Researcher: The target is apo-citrate lyase phosphoribosyl-dephospho-CoA transferase.

Target sequence: MNTATPVAAGVSLEAWLAAKECRAARQADWLKRYQQPIISLTLVTPGTVKNSLRYRNTMGVALQMCDQLLWENRWPVRDRQILWLPTGPEAMWSVAHNAPEIKAHCVALEQSHPLGRLWDLDVICPQDGHVGRLSLGLHMRRCLVCDEPAHVCSRSRKHPVGQVVGSVEKIINDWFARD

Starting minibinder: GPPTREEIIAYIELELMMIAKFGGPDDDDTEAERNRKVLQLFKRVKKMTRDQALQIKEAFQRGASLREVRKLARRLQ

Structure prediction before any mutation:
């Protein structure tokens, strides 16, 4: 007997991909306008639900940590935008500093914070485009379910999406239960 | 009970989102190329009968690549 609780409405594929295109357009606009690297923050959300309260709270922590990182390093911030979209929260900073160094700090934050695995901090340089972890000799992002590199695990479809979503929710629930 | 057409299409939609985000087996496309292929495939899937869509879902469950599934979709139409 199926007694499933109603599930919050998911984001359609078309809307999600359109949001990615809009995000890319905003990134290009800011790179042209400020001629400085940007940090683009999104969440790792493996299911179709991308704007739940759980994800909004997770983004709130990410915003605080990113703002703190930039302030502690004294890197000038030329502009900052937070968008609470139905396709998932997005944030962007224009930062007047060396892009590889910004990326290294962003990766360190992702690796050190208990919620950091759920944060996708993308650094984009006006001259060279996206700054990748491998170009800096850094470890690849790990799968949320196993110890394999995330891209290998995802490309092989090793875990059912429900299992991946469950792992994400546990990470979030465990963090907020500590408080 | 057995999955409805809508449930099958929802499964495929989610799988395509994962492929668009992370890539898939034997995937050497750029992000833009992959996004285009994913949307084209989903447009075809939305026009499929339940039984046709079920074949697409089952191909993904077996680990078929986006290329293989796109080929299957063309044969079904």

Modeller: Every structure and binding effect we discuss is computed, not measured.

Researcher: Describe the binding consequence of the binder mutation R44M.

Modeller: None, as predicted. Neither arginine nor methionine at this helix 2 position keeps a contact with the target. The starting design remains the template, the best design so far, on which each round builds.

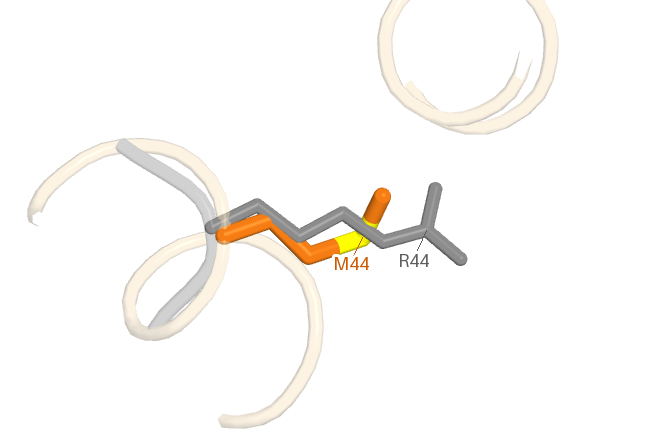
R44M, with no target residue near enough to draw; close-ups show old side chains gray, new ones orange and target residues blue. In every panel, a dashed line is a polar contact in that particular model; only those that persist from model to model count as bonds in the text.

Researcher: Is E15K/F42D something I'd regret ordering?

Modeller: Not really; predicted binding is about unchanged. In helix 1, Lys15 replaces a salt bridge to target Arg157 with a like-charge pairing. In helix 2, Asp42 still touches target Leu13 but leaves Glu14, which also loses its bridge to binder Lys46. The contacts don't explain why this is tolerated.

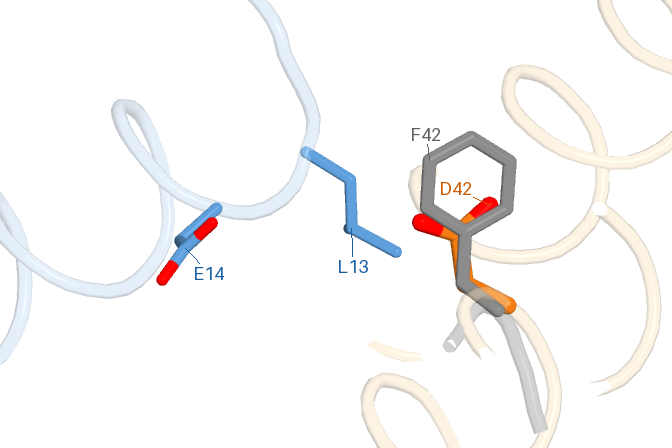
F42D beside target Leu13 and Glu14.

Researcher: Which direction does binding move with F60H?

Modeller: Nowhere; the prediction stays flat. Either ring at this helix 3 position only grazes target Arg157, so there is probably little to lose.

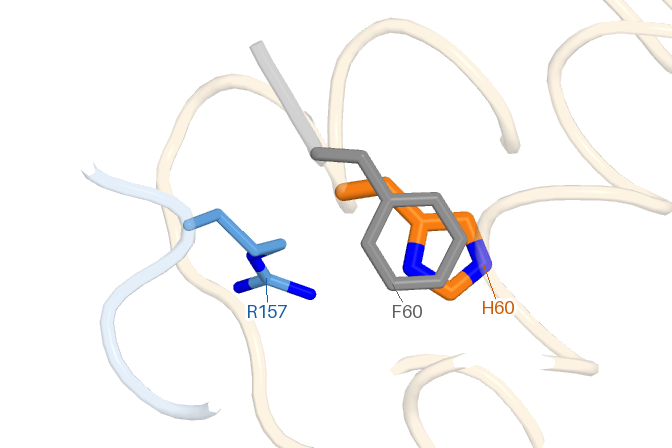
F60H beside target Arg157.

Researcher: Is binding worse or better with A64Q?

Modeller: Neither, in the model. The binder's loop residue Ala64 makes a backbone hydrogen bond to target Arg157, whereas glutamine only brushes it. That bond appears dispensable.

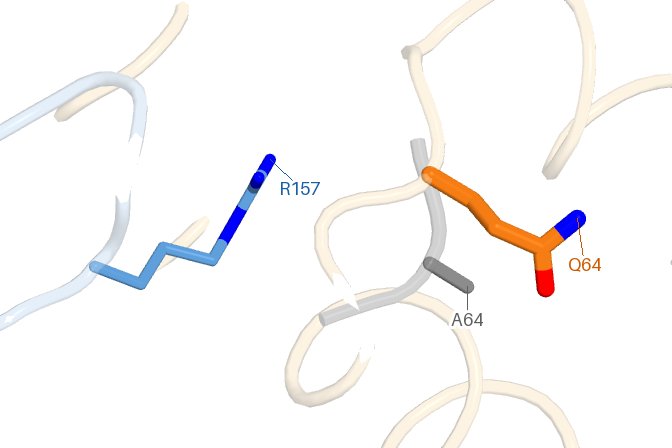
A64Q beside target Arg157.

Researcher: Does binding survive V38I intact?

Modeller: Yes, it is predicted to hold level. Valine and isoleucine both rest against target Leu13 from helix 2, and the extra carbon finds no new partner.

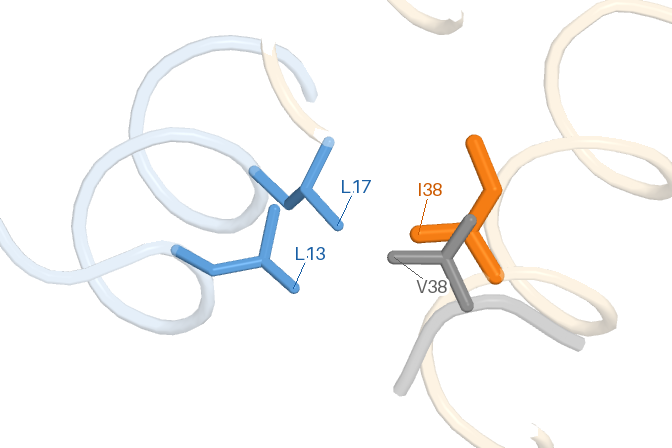
V38I with target Leu13 and Leu17.

Researcher: Would F42N/A64G hurt the binder's grip?

Modeller: No, it is expected to hold steady. Binder Asn42 keeps contact with target Leu13 but not Glu14, and Gly64 retains the loop's backbone bond to target Arg157. Again, binder position 42 seems not to need a ring.

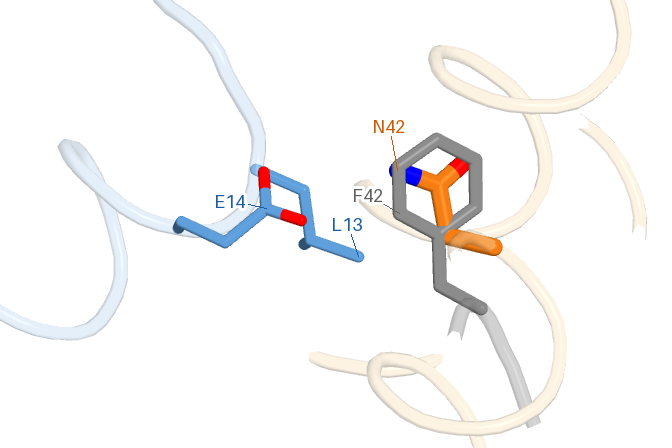
F42N with target Leu13 and Glu14.

Researcher: Sum up the binding consequence of N35D.

Modeller: A large predicted improvement. Asn35, in helix 2, lies against target Leu17. Aspartate keeps that contact and adds packing and a salt bridge with target Lys20. Binder Glu31, already paired with that lysine, now packs against it too, and binder Gly23 gains a backbone hydrogen bond to target Ser154. The likely benefit is a complementary charge with almost no added bulk. This becomes the template.

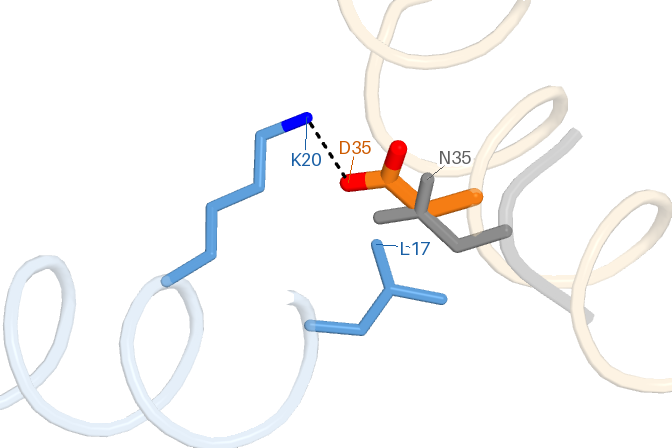
N35D with target Leu17 and Lys20.

Researcher: Would I regret ordering R5L on that template?

Modeller: Not really; computed binding is much the same. Neither side chain engages the target from this spot in helix 1. Binder Gly23 loses its new bond, suggesting that it contributes little to the previous round's gain.

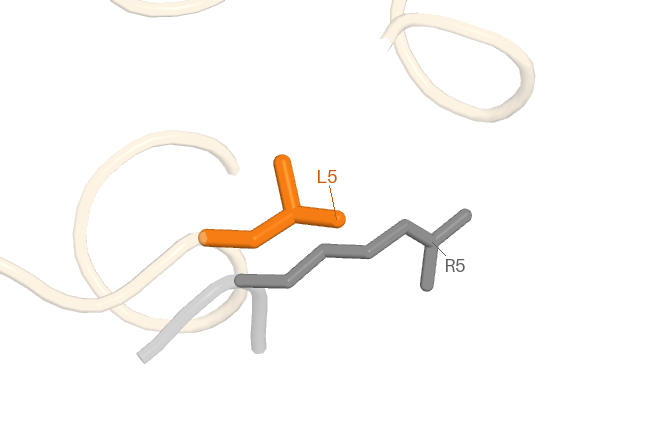
R5L, with no target residue close enough to show.

Researcher: Which way does binding move with A64K?

Modeller: It stays flat in the prediction. Like glutamine, lysine gives up the binder loop's backbone bond and only skims target Arg157.

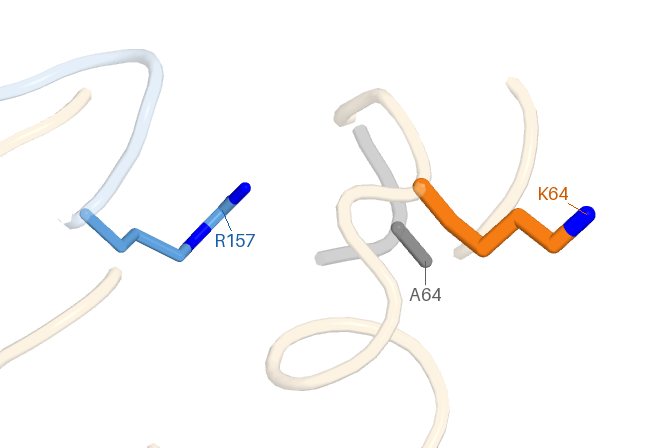
A64K beside target Arg157.

Researcher: Is binding worse or better with E13K/E15Q?

Modeller: Neither, as modelled. In helix 1, Glu13 touches target Leu13 and hydrogen-bonds to its backbone, but sits near the like-charged Glu14. Binder Lys13 bonds to the backbone of target Val11 instead, and lies against Ser12, Leu13 and Thr48. Binder Gln15 gives up the salt bridge to target Arg157, while binder Tyr11 picks up contacts there. Gains and losses may cancel.

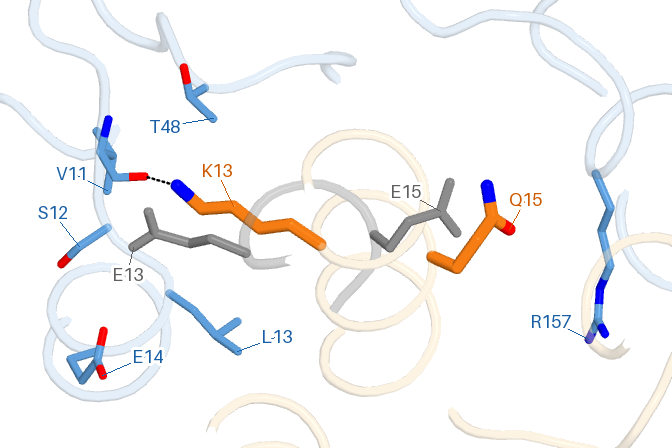
E13K/E15Q with target Val11, Ser12, Leu13, Glu14, Thr48 and Arg157.

Researcher: Does binding survive E13V intact?

Modeller: No, it is predicted to weaken. Valine touches target Thr48 but loses both the packing and the hydrogen bond with target Leu13, and binder Lys21 comes off target Trp16. Since lysine is tolerated, at least alongside E15Q, binder position 13 probably needs length and hydrogen bonding more than a particular charge. The template keeps Glu13.

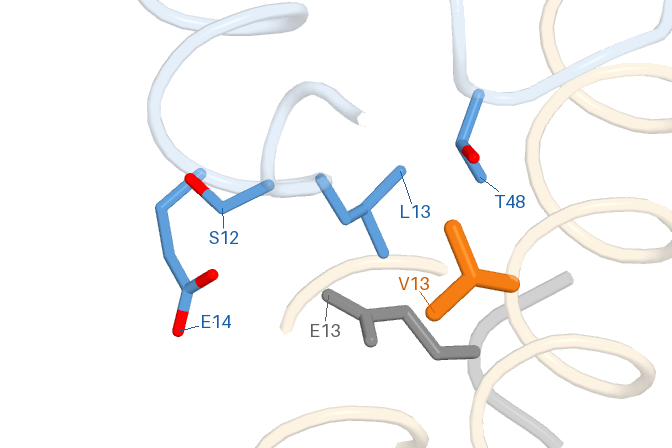
E13V with target Ser12, Leu13, Glu14 and Thr48.

Researcher: Would L39Y hurt the grip?

Modeller: No, modelled binding holds steady. Tyrosine preserves this helix 2 position's contact with target Leu17 and also reaches Glu14, to no evident advantage.

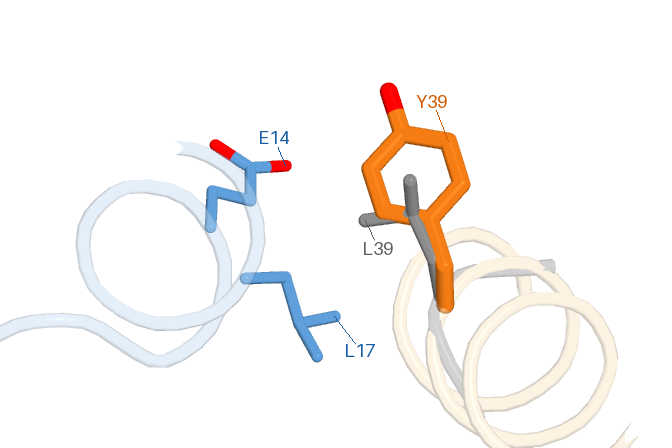
L39Y with target Glu14 and Leu17.

Researcher: What does K43R/R50Y do for binding?

Modeller: Improvement, by prediction. Lys43, in helix 2, has no lasting target contact, whereas arginine forms a salt bridge with target Glu14, perhaps through its longer reach and broader charged group. Position 50, in helix 3, has no stable partner on the target before or after. The bridge is a plausible cause, but neither mutation is tested alone. Both enter the template.

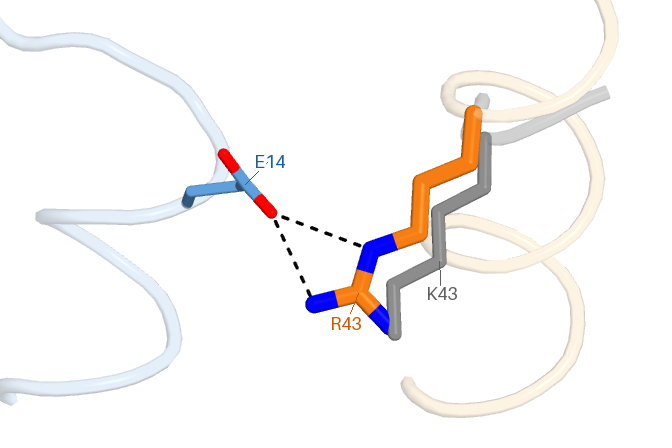
K43R beside target Glu14.

Researcher: Is E31A an order I'd regret?

Modeller: Probably; predicted binding gets worse. Glu31, in helix 2, packs against target Lys20 and forms a salt bridge with it, and the short, uncharged alanine does neither. Binder Asp35 apparently cannot make up the difference, so Glu31 stays.

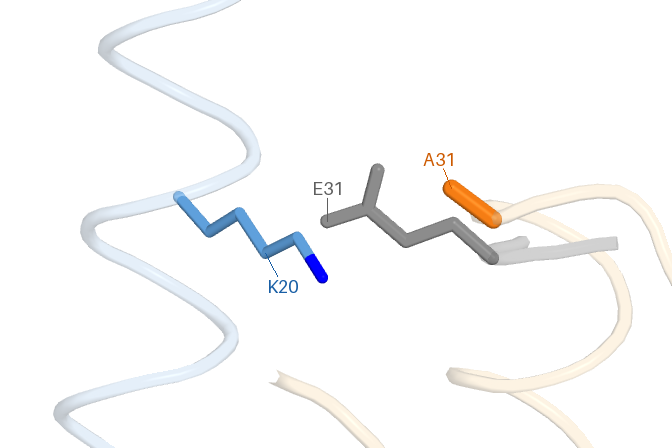
E31A beside target Lys20.

Researcher: Which direction does binding take with V38F/G63W?

Modeller: Downward, in the model. Binder Val38 sits against target Leu13, but the bulkier phenylalanine only grazes Leu13 and Leu17. In the binder's loop, Gly63 just brushes target Arg157, while tryptophan covers Ser154, Arg155 and Ser156 and bonds to the Arg155 backbone. Helix 1 contacts shift too, with Met18 leaving target Val161 and Phe22 leaving target Ser154. Added bulk may disturb the fit, though neither mutation can be blamed alone. Neither is kept.

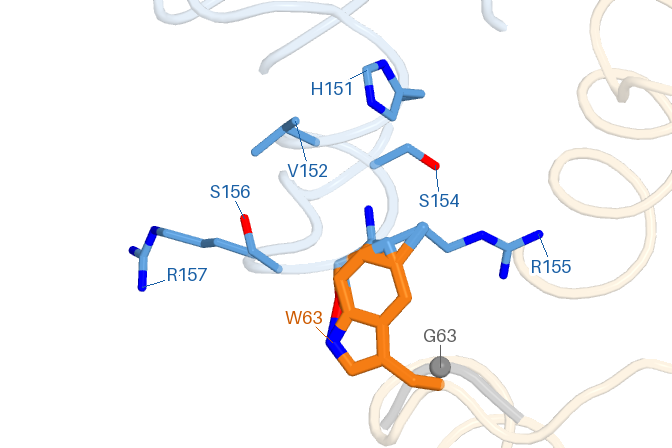
G63W, with the old binder laid onto the new pose, near target His151, Val152, Ser154, Arg155, Ser156 and Arg157.

Researcher: Is binding worse or better with K21Q?

Modeller: Better, the prediction says. Glutamine keeps this helix 1 position against target Trp16 and adds hydrogen bonds to target Lys50 and the Thr45 backbone, although binder Phe22 loses contact with target Ser154. An amide can both donate and accept hydrogen bonds, which probably suits a site beside a target lysine better than another positive charge does. K21Q joins the template.

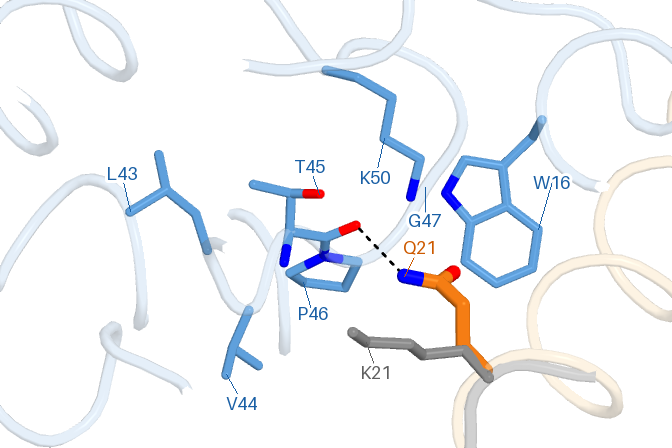
K21Q among target residues including Trp16, Thr45, Gly47 and Lys50.

Researcher: Does binding survive M17F intact?

Modeller: Yes, at about the same predicted strength. Met17, in helix 1, touches target Leu13, Trp16 and Thr48, and phenylalanine adds Val11, Ser12 and Lys50. Meanwhile, binder Gln21 trades its bond to target Lys50 for one to the Gly47 backbone. The wider contact brings no clear gain, so the template keeps methionine.

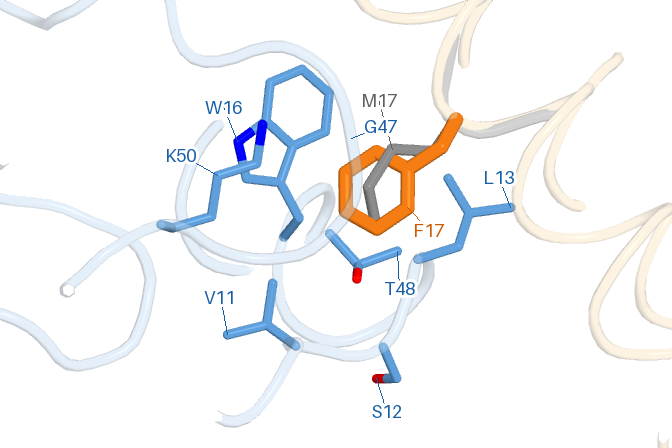
M17F among target Val11, Ser12, Leu13, Trp16, Gly47, Thr48 and Lys50.

Researcher: Which design is best overall?

Modeller: The one carrying K21Q/N35D/K43R/R50Y. It is predicted to bind far better than the start, with a confidently modelled interface.

Its sequence: GPPTREEIIAYIELELMMIAQFGGPDDDDTEAERDRKVLQLFRRVKKMTYDQALQIKEAFQRGASLREVRKLARRLQ

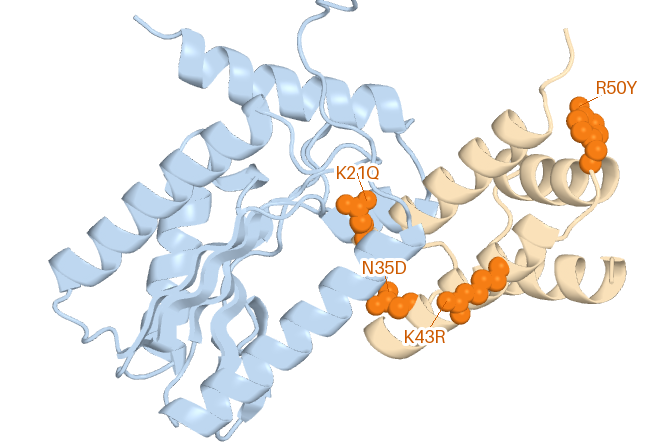
The final complex, with the target pale blue, the binder pale orange and side chains that differ from the start as orange spheres.

Researcher: What does this target want from a binder?

Modeller: The predictions favor acidic side chains at binder positions 31 and 35, both paired with target Lys20, and a neutral amide at binder position 21, bonding to target Thr45 and Lys50. Positive charge near target Glu14 may help, though less certainly: Arg43 arrives together with Tyr50, and the final model shows binder Lys46 making that bridge instead.

Around these polar contacts, the favored design uses hydrophobic side chains. Binder Leu16, Met17, Val38, Leu39 and Phe42 cover the target's Leu13, Trp16 and Leu17 patch, while binder Leu14, Met18 and Phe22 meet target Val44, Pro46, Gly47 and Val161. Binder position 13 appears to prefer a long polar residue that reaches the target backbone.

The predictions argue against valine at binder position 13, alanine at 31, and large aromatics at 38 and 63 together. They are largely indifferent to the substitutions tried at 15, 42, 60 and 64, and extra contact from larger rings at 17 or 39 does not by itself improve predicted binding.